The target is a winged helix-turn-helix domain-containing protein from Coriobacteriales.

Target sequence: MNGRPVELARKDFDIVALLAKRPGQVFDRAMVHDLAWDEPGDPSVVTEHIRRIRRAFAQAGCETDPIATQWGVGYSWRA

Starting nanobody, numbered sequentially along the chain: DVQLVESGGGLVQPGGSLRLSCAASESLFSRIYVAWYRQGPGEQRELVAVILPNGITIYADSVKGRFTISRDNAKNMVYLLMSNLRPEDTAVYYCNRAEYDPWGQGTQVTVSS

Here is the predicted structure of the unmutated complex.
């Protein structure tokens, strides 16, 4: 499976870049939005972006989801 | 905890190619993600490409189709093959697992006629 690229839209890539640089750190939806968007907005959109990111990894054949949900708290890149 | 060392940079003409190397001395190398970042003059460090332990790759749009990240777990190496280089690819390139780990000195890539 070496070398198979994941196809991500720009905002989804920005979220991955945010999470992956600090593996294990939990970001709640507001933090993800504040850090990945240039403008204020509704943090609830983050949930849909995470779903799209997970789908993209699954479609590329990634059996282990690299994003962990910390229920009631937020998301992290698996350390 | 994980020490990564970059090499392979240099001066190259536009359209040229260069292969960067990222060497680890850590026995856990096969279990970690490795990412290449770059920092141009006066800019923030930006993510260029990621390779997961299972070999899945992610690329920034600016390098997609031109750069290829790969790993050789037997040698504890990650590579970034850069093709069709442009002046805007000029930067210090770093490989790292996480920003809270120590950054290496990086390897300078200069694309200039």
């Amino acid at each position: 499976m070496n070398g198979r690229p994941v196809e991500l839209a720009r905002k989804d890539f920005d979220i991955v870049a945010l999470l992956a640089k600090r593996p294990g750190q939990v970001f709640d939806r507001a933090m993800v939005h504040d850090l990945a968007w240039d403008e204020p907005g509704d943090p609830s959109v983050v949930t849909e972006h995470i779903r799209r990111i997970r789908r993209a990894f699954a479609q590329a054949g990634c059996e282990t989801d690299p994003i962990a949900t910390q229920w009631g708290v937020g998301y992290s890149w698996r350390a | 905890d994980v020490q990564l060392v970059e090499s392979g940079g240099g001066l190259v003409q536009p359209g040229g190619s260069l292969r960067l190397s990222c060497a680890a001395s850590e026995s856990l190398f096969s279990r970690i993600y490795v990412a290449w970042y770059r920092q141009g003059p006066g800019e923030q460090r930006e993510l260029v490409a990621v390779i997961l332990p299972n070999g899945i790759t992610i690329y920034a749009d600016s390098v997609k189709g031109r750069f290829t990240i790969s790993r050789d777990n037997a040698k504890n190496m990650v590579y970034l093959l850069m093709s069709n280089l442009r002046p805007e690819d000029t930067a210090v390139y770093y490989c790292n697992r996480a920003e809270y780990d120590p950054w290496g000195q990086g390897t300078q890539v200069t694309v200039s006629s």

Every structure and binding effect here is computed, and none has been measured.

Is Thr57Ser with Tyr100Gln in the binder harmful or helpful to the complex? Very harmful, by prediction: the mutant finds no reliable pose. Thr57 in CDR2 made backbone hydrogen bonds with target Arg4 and Val6, which serine could also make. Tyr100 in CDR3 lay against target Arg22 and Pro23, so losing its ring may be the greater cost.

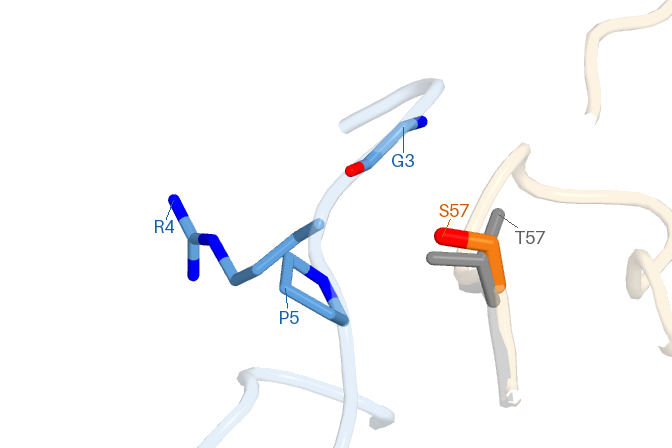
Thr57Ser, overlaid on the earlier pose near target Gly3, Arg4 and Pro5, with the old side chain gray, the new one orange and target residues blue. In every panel, a dashed line is a polar contact in that particular model; a bond that most other predictions lack is treated as absent in the text.

Would Ile58Val with Glu99Asp make the binder better? Probably not; it looks far worse, with no dependable pose. Ile58 in CDR2 touched target Val6, Phe13 and Phe57, while Glu99 in CDR3 formed a salt bridge with target Arg22. Each substitution trims one carbon and keeps the chemistry, so the contacts hardly explain such a loss.

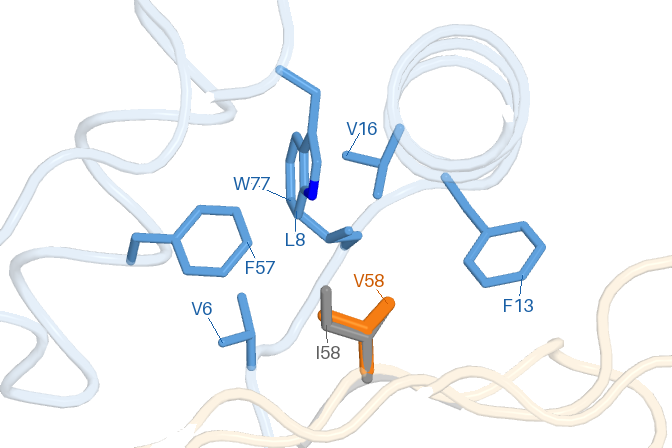
Ile58Val, overlaid on the earlier pose among target Val6, Phe13 and Phe57.

Is Thr57Ser with Ile58Val positive, negative or null for predicted affinity? Positive, most likely. Ser57 keeps the backbone bonds to target Arg4 and Val6, and Val58 keeps isoleucine's hydrophobic partners. The contacts do not explain the gain, but they show that both smaller residues can fit. This mutant becomes the best design so far.

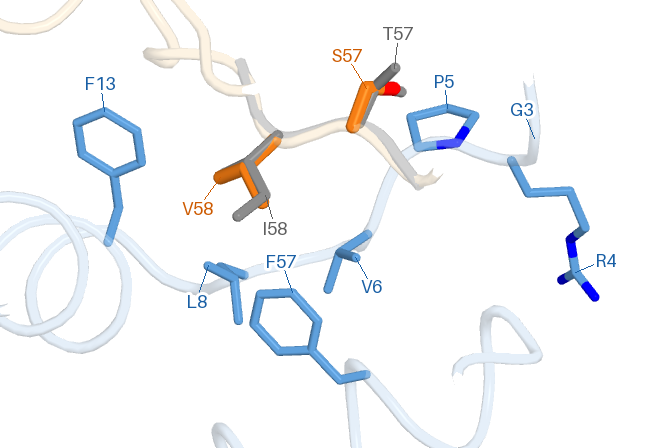
Ile58Val and Thr57Ser beside target Arg4, Val6, Phe13 and Phe57.

Does Gly55His with Arg97Ile harm or help the complex? It is predicted to do great harm, leaving the pose uncertain. Gly55 in CDR2 bonded backbone to backbone with target Gly3, an approach that a bulky side chain might hinder. Arg97 in CDR3 only grazed target Ala20 and Pro23, though it could matter to its own loop's shape.

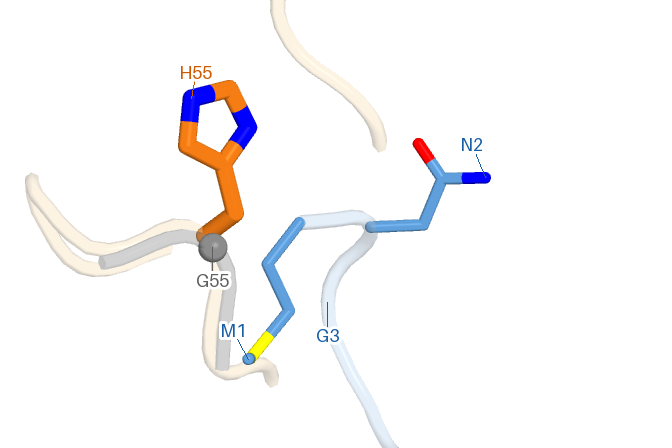
Gly55His near target Met1, Asn2 and Gly3.

Would Ile56Leu with Ser57Gln improve the binder? Probably not; it looks much worse, and no convincing complex emerges. Ile56 in CDR2 rested on target Phe57, Ala60 and Cys62, and leucine branches differently. Glutamine may also be too long for binder position 57, where the two backbones run close together.

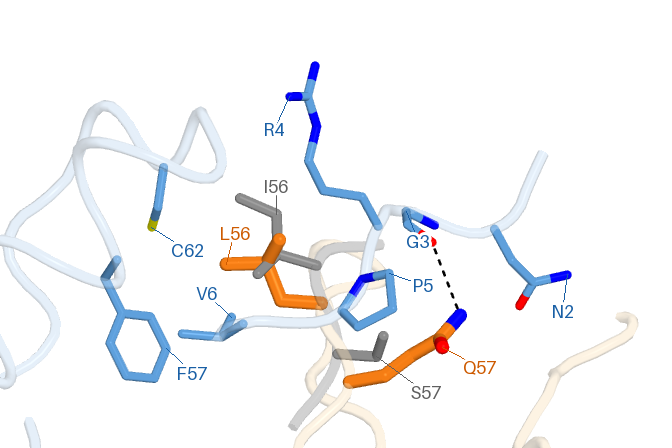
Ile56Leu and Ser57Gln near target Arg4, Val6, Phe57 and Cys62.

How does Glu99Asp with Tyr100Lys rate for predicted affinity? Strongly negative, most likely, with no settled pose. These CDR3 neighbors held the target loop from Lys21 to Pro23. Lysine removes the aromatic ring and brings positive charge toward target Lys21 and Arg22, plausibly a poor exchange.

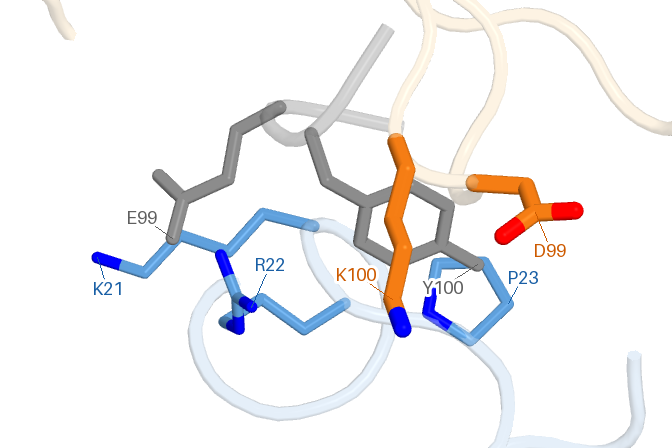
Glu99Asp and Tyr100Lys, overlaid on the earlier pose by target Lys21, Arg22 and Pro23.

Is Tyr33Asn with Tyr100Lys harmful or helpful? Very harmful in the model, which cannot place the binder with confidence. Tyr33 in CDR1 leaned on target Trp77, so aromatic contacts are removed at separate sites. Lys100 recurs from the previous mutant, making it a suspect without proving it responsible.

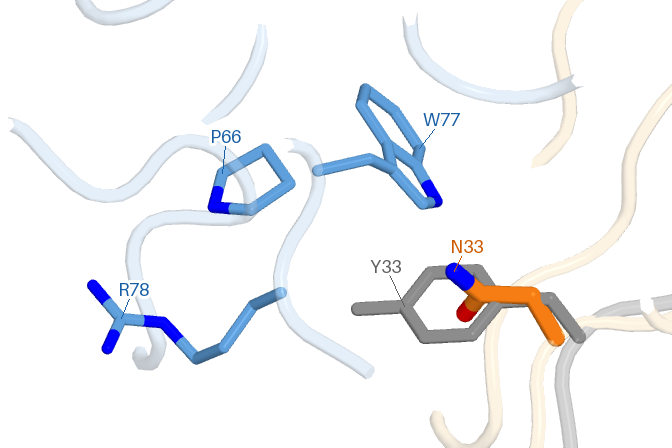
Tyr33Asn near target Pro66, Trp77 and Arg78.

Would Pro53Leu, Asn54Phe, Ser57Ile and Tyr59Ala make a better binder? Probably not; it looks far worse and lacks a trustworthy pose. Pro53 and Asn54 only brushed the target, but Ser57 paired with its backbone and Tyr59 covered its Pro5. Removing that ring while adding bulk elsewhere may distort CDR2.

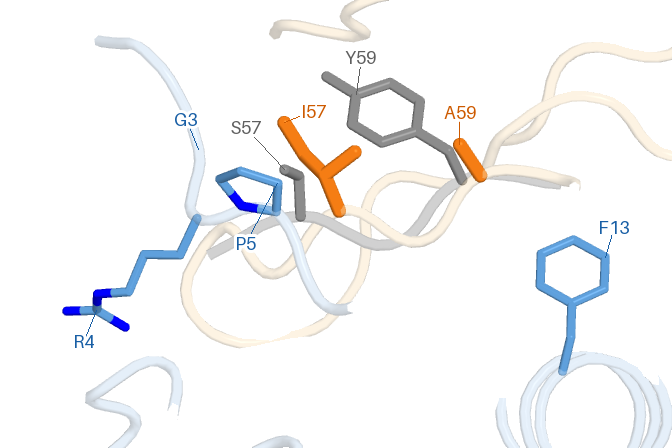
Ser57Ile and Tyr59Ala near target Gly3, Arg4, Pro5 and Phe13.

Are Tyr33Asn, Ile56Phe, Tyr59Phe and Ala98Leu together positive, negative or null for predicted affinity? Positive, most likely. Asn33 trades target Trp77 for a hydrogen bond to the backbone of target Ala20, and binder Leu52 picks up Trp77. Phe56 leaves target Phe57 but spreads over Arg4, Val6, Ala60, Gly61 and Cys62, a broad surface that seems suited to a flat ring.

Phe59 still covers target Pro5 without the hydroxyl, and Leu98 in CDR3 reaches target Ala20 and Lys21, where alanine touched Pro23. The gain cannot be assigned to any one substitution, and all four enter the best design so far.

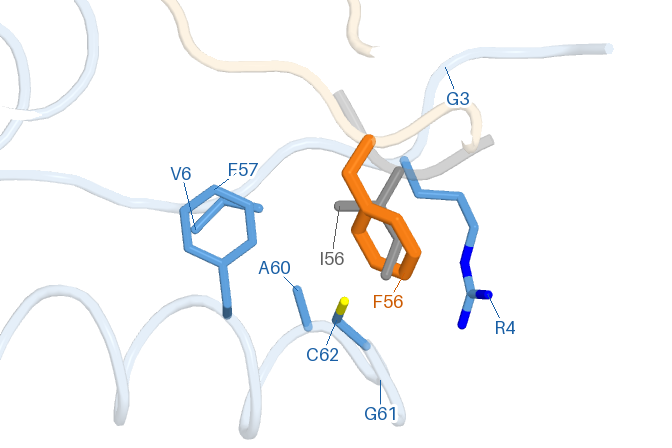
Ile56Phe among target Arg4, Val6, Ala60, Gly61 and Cys62.

Does Leu52Phe with Phe56Arg harm or help the complex? The prediction is severe harm, with no reliable pose. Leu52 in CDR2 sat against target Phe57 and Trp77, reasonable partners for another ring. Arginine at binder position 56 seems less suitable, placing positive charge on a largely nonpolar patch beside target Arg4.

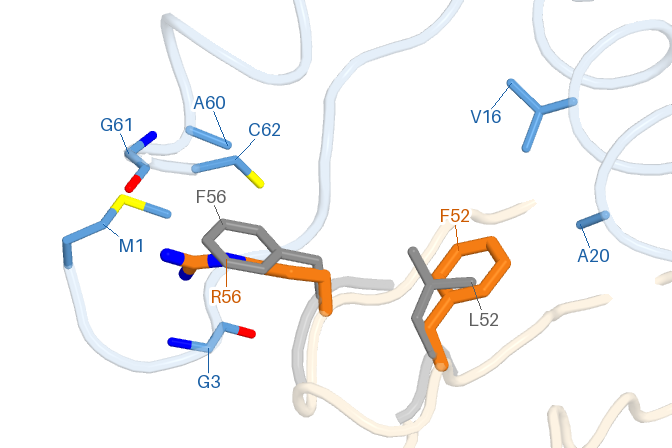
Phe56Arg and Leu52Phe near target Val16, Ala20, Ala60 and Cys62.

Would Leu28Ile, Leu52Phe, Phe56Arg and Phe59Tyr make the binder better? Probably not; it again looks far worse, with the pose unresolved. Leu28 in CDR1 had no lasting target contact, and tyrosine has covered target Pro5 before. Neither addition rescues the previous pair.

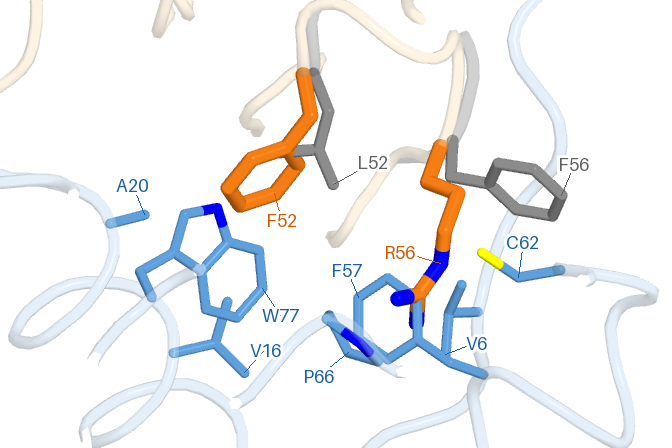
Phe56Arg and Leu52Phe, overlaid on the earlier pose near target Val6, Val16, Phe57 and Trp77.

How does Phe59Tyr with Glu99Asp rate for predicted affinity? Null, most likely. Tyr59 makes only glancing contact with target Pro5 and Phe13. Binder Glu99 now forms its salt bridge with target Lys21, and Asp99 preserves it, suggesting that either acid can serve in this setting. Neither substitution is carried forward.

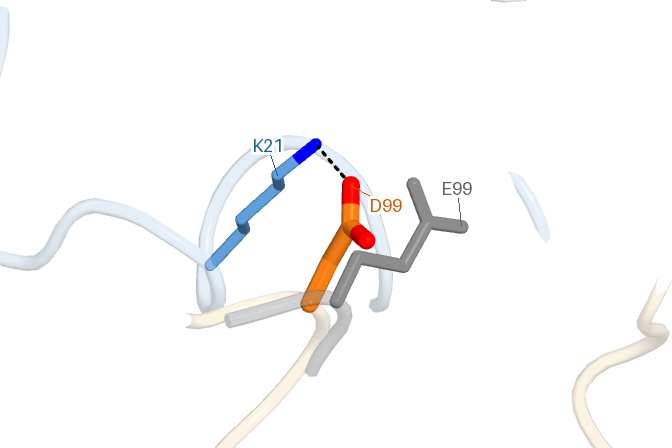
Glu99Asp beside target Lys21.

Is Phe56Glu with Phe59Ser harmful or helpful? Very harmful, by prediction, and no clear pose remains. One ring covered the target patch around Val6 and Cys62, the other target Pro5. Polar replacements probably cannot bury these surfaces as well.

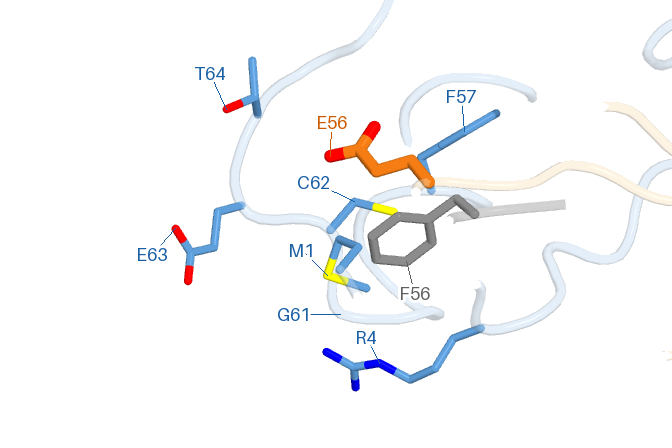
Phe56Glu near target Arg4, Phe57, Gly61 and Cys62.

Would Leu52Phe with Glu99Asp improve the binder? Probably, yes; it looks far better. Phe52 keeps target Phe57 and Trp77 and also reaches Val16, apparently filling this hydrophobic pocket more fully. Asp99 retains the bridge to target Lys21. Binder Gly55 gains a hydrogen bond to the backbone of target Gly3, and Ser57 to those of Gly3 and Arg4, while some framework contacts with the target's first residues disappear.

Since Asp99 was part of a neutral mutant, Phe52 is the likelier contributor, though it is not tested alone. The result also points to Arg56 as the trouble in the earlier Phe52 mutants. Both substitutions join the best design so far.

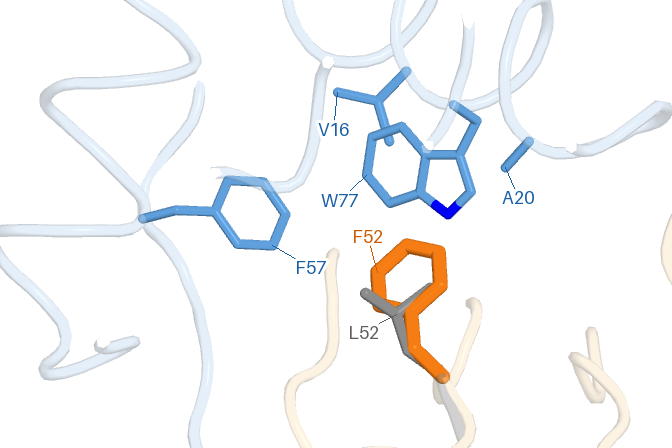
Leu52Phe among target Val16, Ala20, Phe57 and Trp77.

Is Asn33Ile with Phe59Tyr positive, negative or null for predicted affinity? Strongly negative, most likely, with no credible pose. Isoleucine's side chain cannot replace asparagine's hydrogen bond to the backbone of target Ala20. That seems the likelier cause, since Tyr59 has been tolerated next to target Pro5.

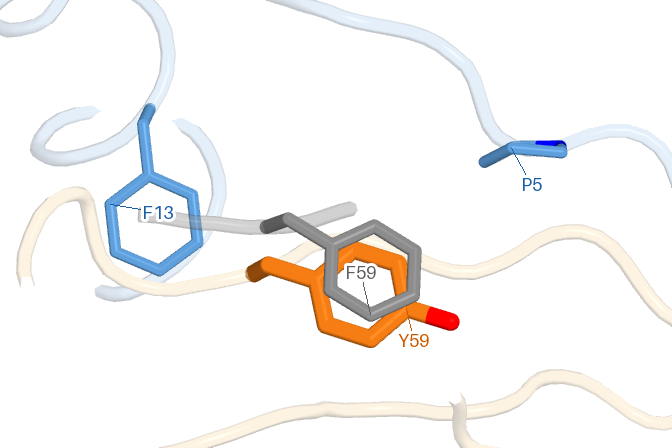
Phe59Tyr near target Pro5 and Phe13.

Does Asn54Gly with Tyr100Lys harm or help the complex? It is predicted to harm it. Binder position 54 touches the target only lightly before and after. Lys100 keeps the hydrogen bond to the backbone of target Lys21 but loses tyrosine's packing on Arg22, consistent with a role for the ring. The recently gained bonds from binder Gly55 and Ser57 also vanish.

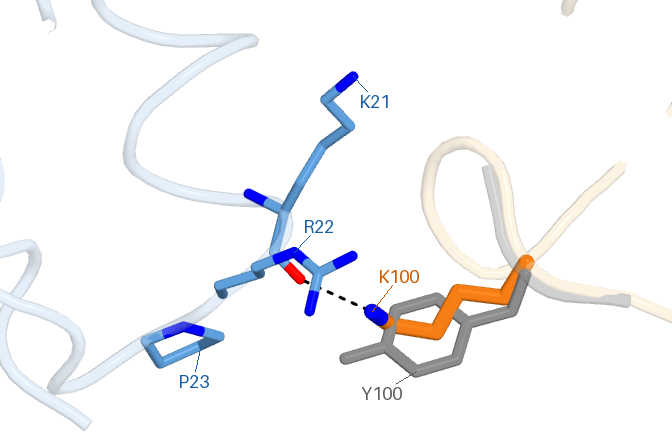
Tyr100Lys beside target Lys21, Arg22 and Pro23.

Would Asn33Leu with Asn54Ala make the binder better? Probably not; it looks far worse. Leu33 merely brushes target Ala20, where asparagine made a hydrogen bond, and Ala54 loses a faint contact with target Cys62. Binder Gly55 and Ser57 again lose their added bonds. Together with the Ile33 mutant, this suggests that position 33 benefits from a hydrogen-bonding group.

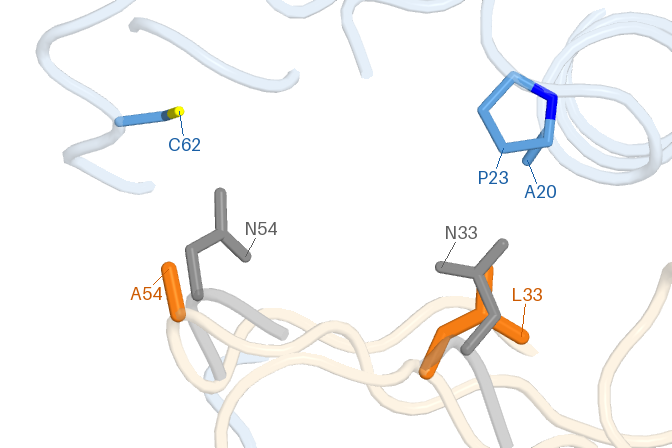
Asn33Leu and Asn54Ala near target Ala20, Pro23 and Cys62.

How does Phe52Leu with Tyr100Asn rate for predicted affinity? Negative, most likely. Leu52 keeps target Phe57 and Trp77 but falls short of Val16. Asn100 scarcely meets target Lys21 and Arg22, losing both the hydrogen bond and the packing. Either smaller side chain could account for the decline.

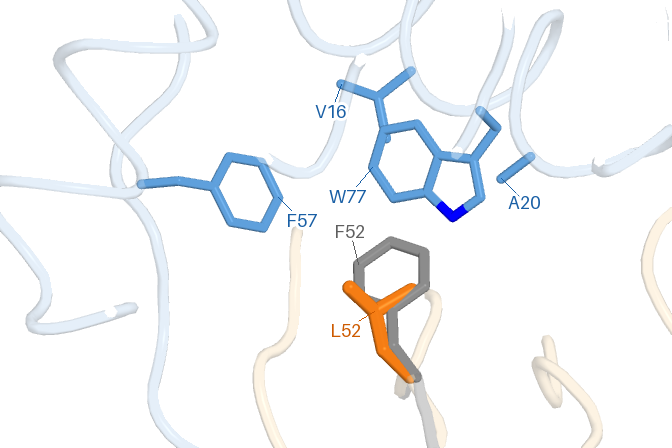
Phe52Leu among target Val16, Ala20, Phe57 and Trp77.

Is Phe52Leu with Gly55His harmful or helpful? Very harmful, by prediction. Leu52 again gives up target Val16. His55 touches target Met1 and keeps the backbone bond to Arg4 but loses the one to Gly3, while binder Ser57 loses its added bonds. As with the earlier His55 mutant, bulk here may interfere with the close approach of the backbones.

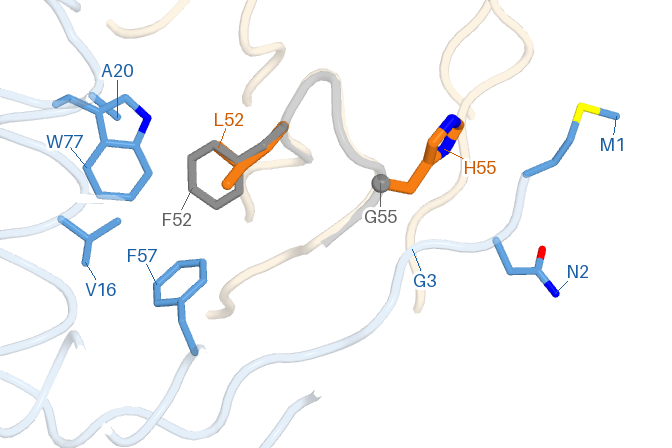
Gly55His and Phe52Leu near target Met1, Gly3, Val16, Phe57 and Trp77.

The best design overall carries Tyr33Asn, Leu52Phe, Ile56Phe, Thr57Ser, Ile58Val, Tyr59Phe, Ala98Leu and Glu99Asp. It is predicted to bind far better than the starting nanobody, with a confidently modelled interface.

Final sequence: DVQLVESGGGLVQPGGSLRLSCAASESLFSRINVAWYRQGPGEQRELVAVIFPNGFSVFADSVKGRFTISRDNAKNMVYLLMSNLRPEDTAVYYCNRLDYDPWGQGTQVTVSS

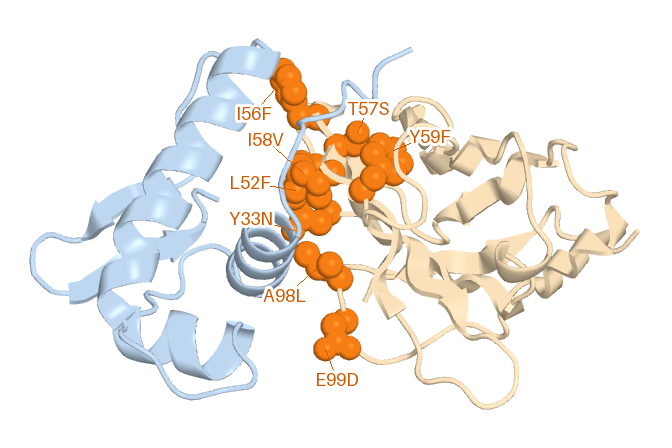
The whole final complex, with the target pale blue, the binder pale orange and side chains that differ from the start as orange spheres.

The predictions favor a binder whose CDR2 carries much of the interface. Small residues at 55 and 57, glycine and serine, pair with the target backbone from Gly3 to Val6. Around them the model prefers hydrophobic side chains: Phe52 against target Val16, Phe57 and Trp77, Phe56 across target Val6 and Ala60 to Cys62, Val58 on target Leu8 and Phe13, and a ring at 59 over target Pro5. The framework adds Leu47 and Ala60 against target Phe13, and a salt bridge from Asp61 to target Arg10.

Along target Ala20 to Arg22, the predictions favor a hydrogen-bonding Asn33, a hydrophobic Leu98, an acid at 99 for target Lys21, and tyrosine at 100. They disfavor designs with charge at 56, bulk at 55 or 57, an aliphatic replacement for Asn33, or no ring at 59 or 100. These preferences are inferred from combined substitutions, and context matters: several residues in the final design first appeared in mutants predicted to be far worse.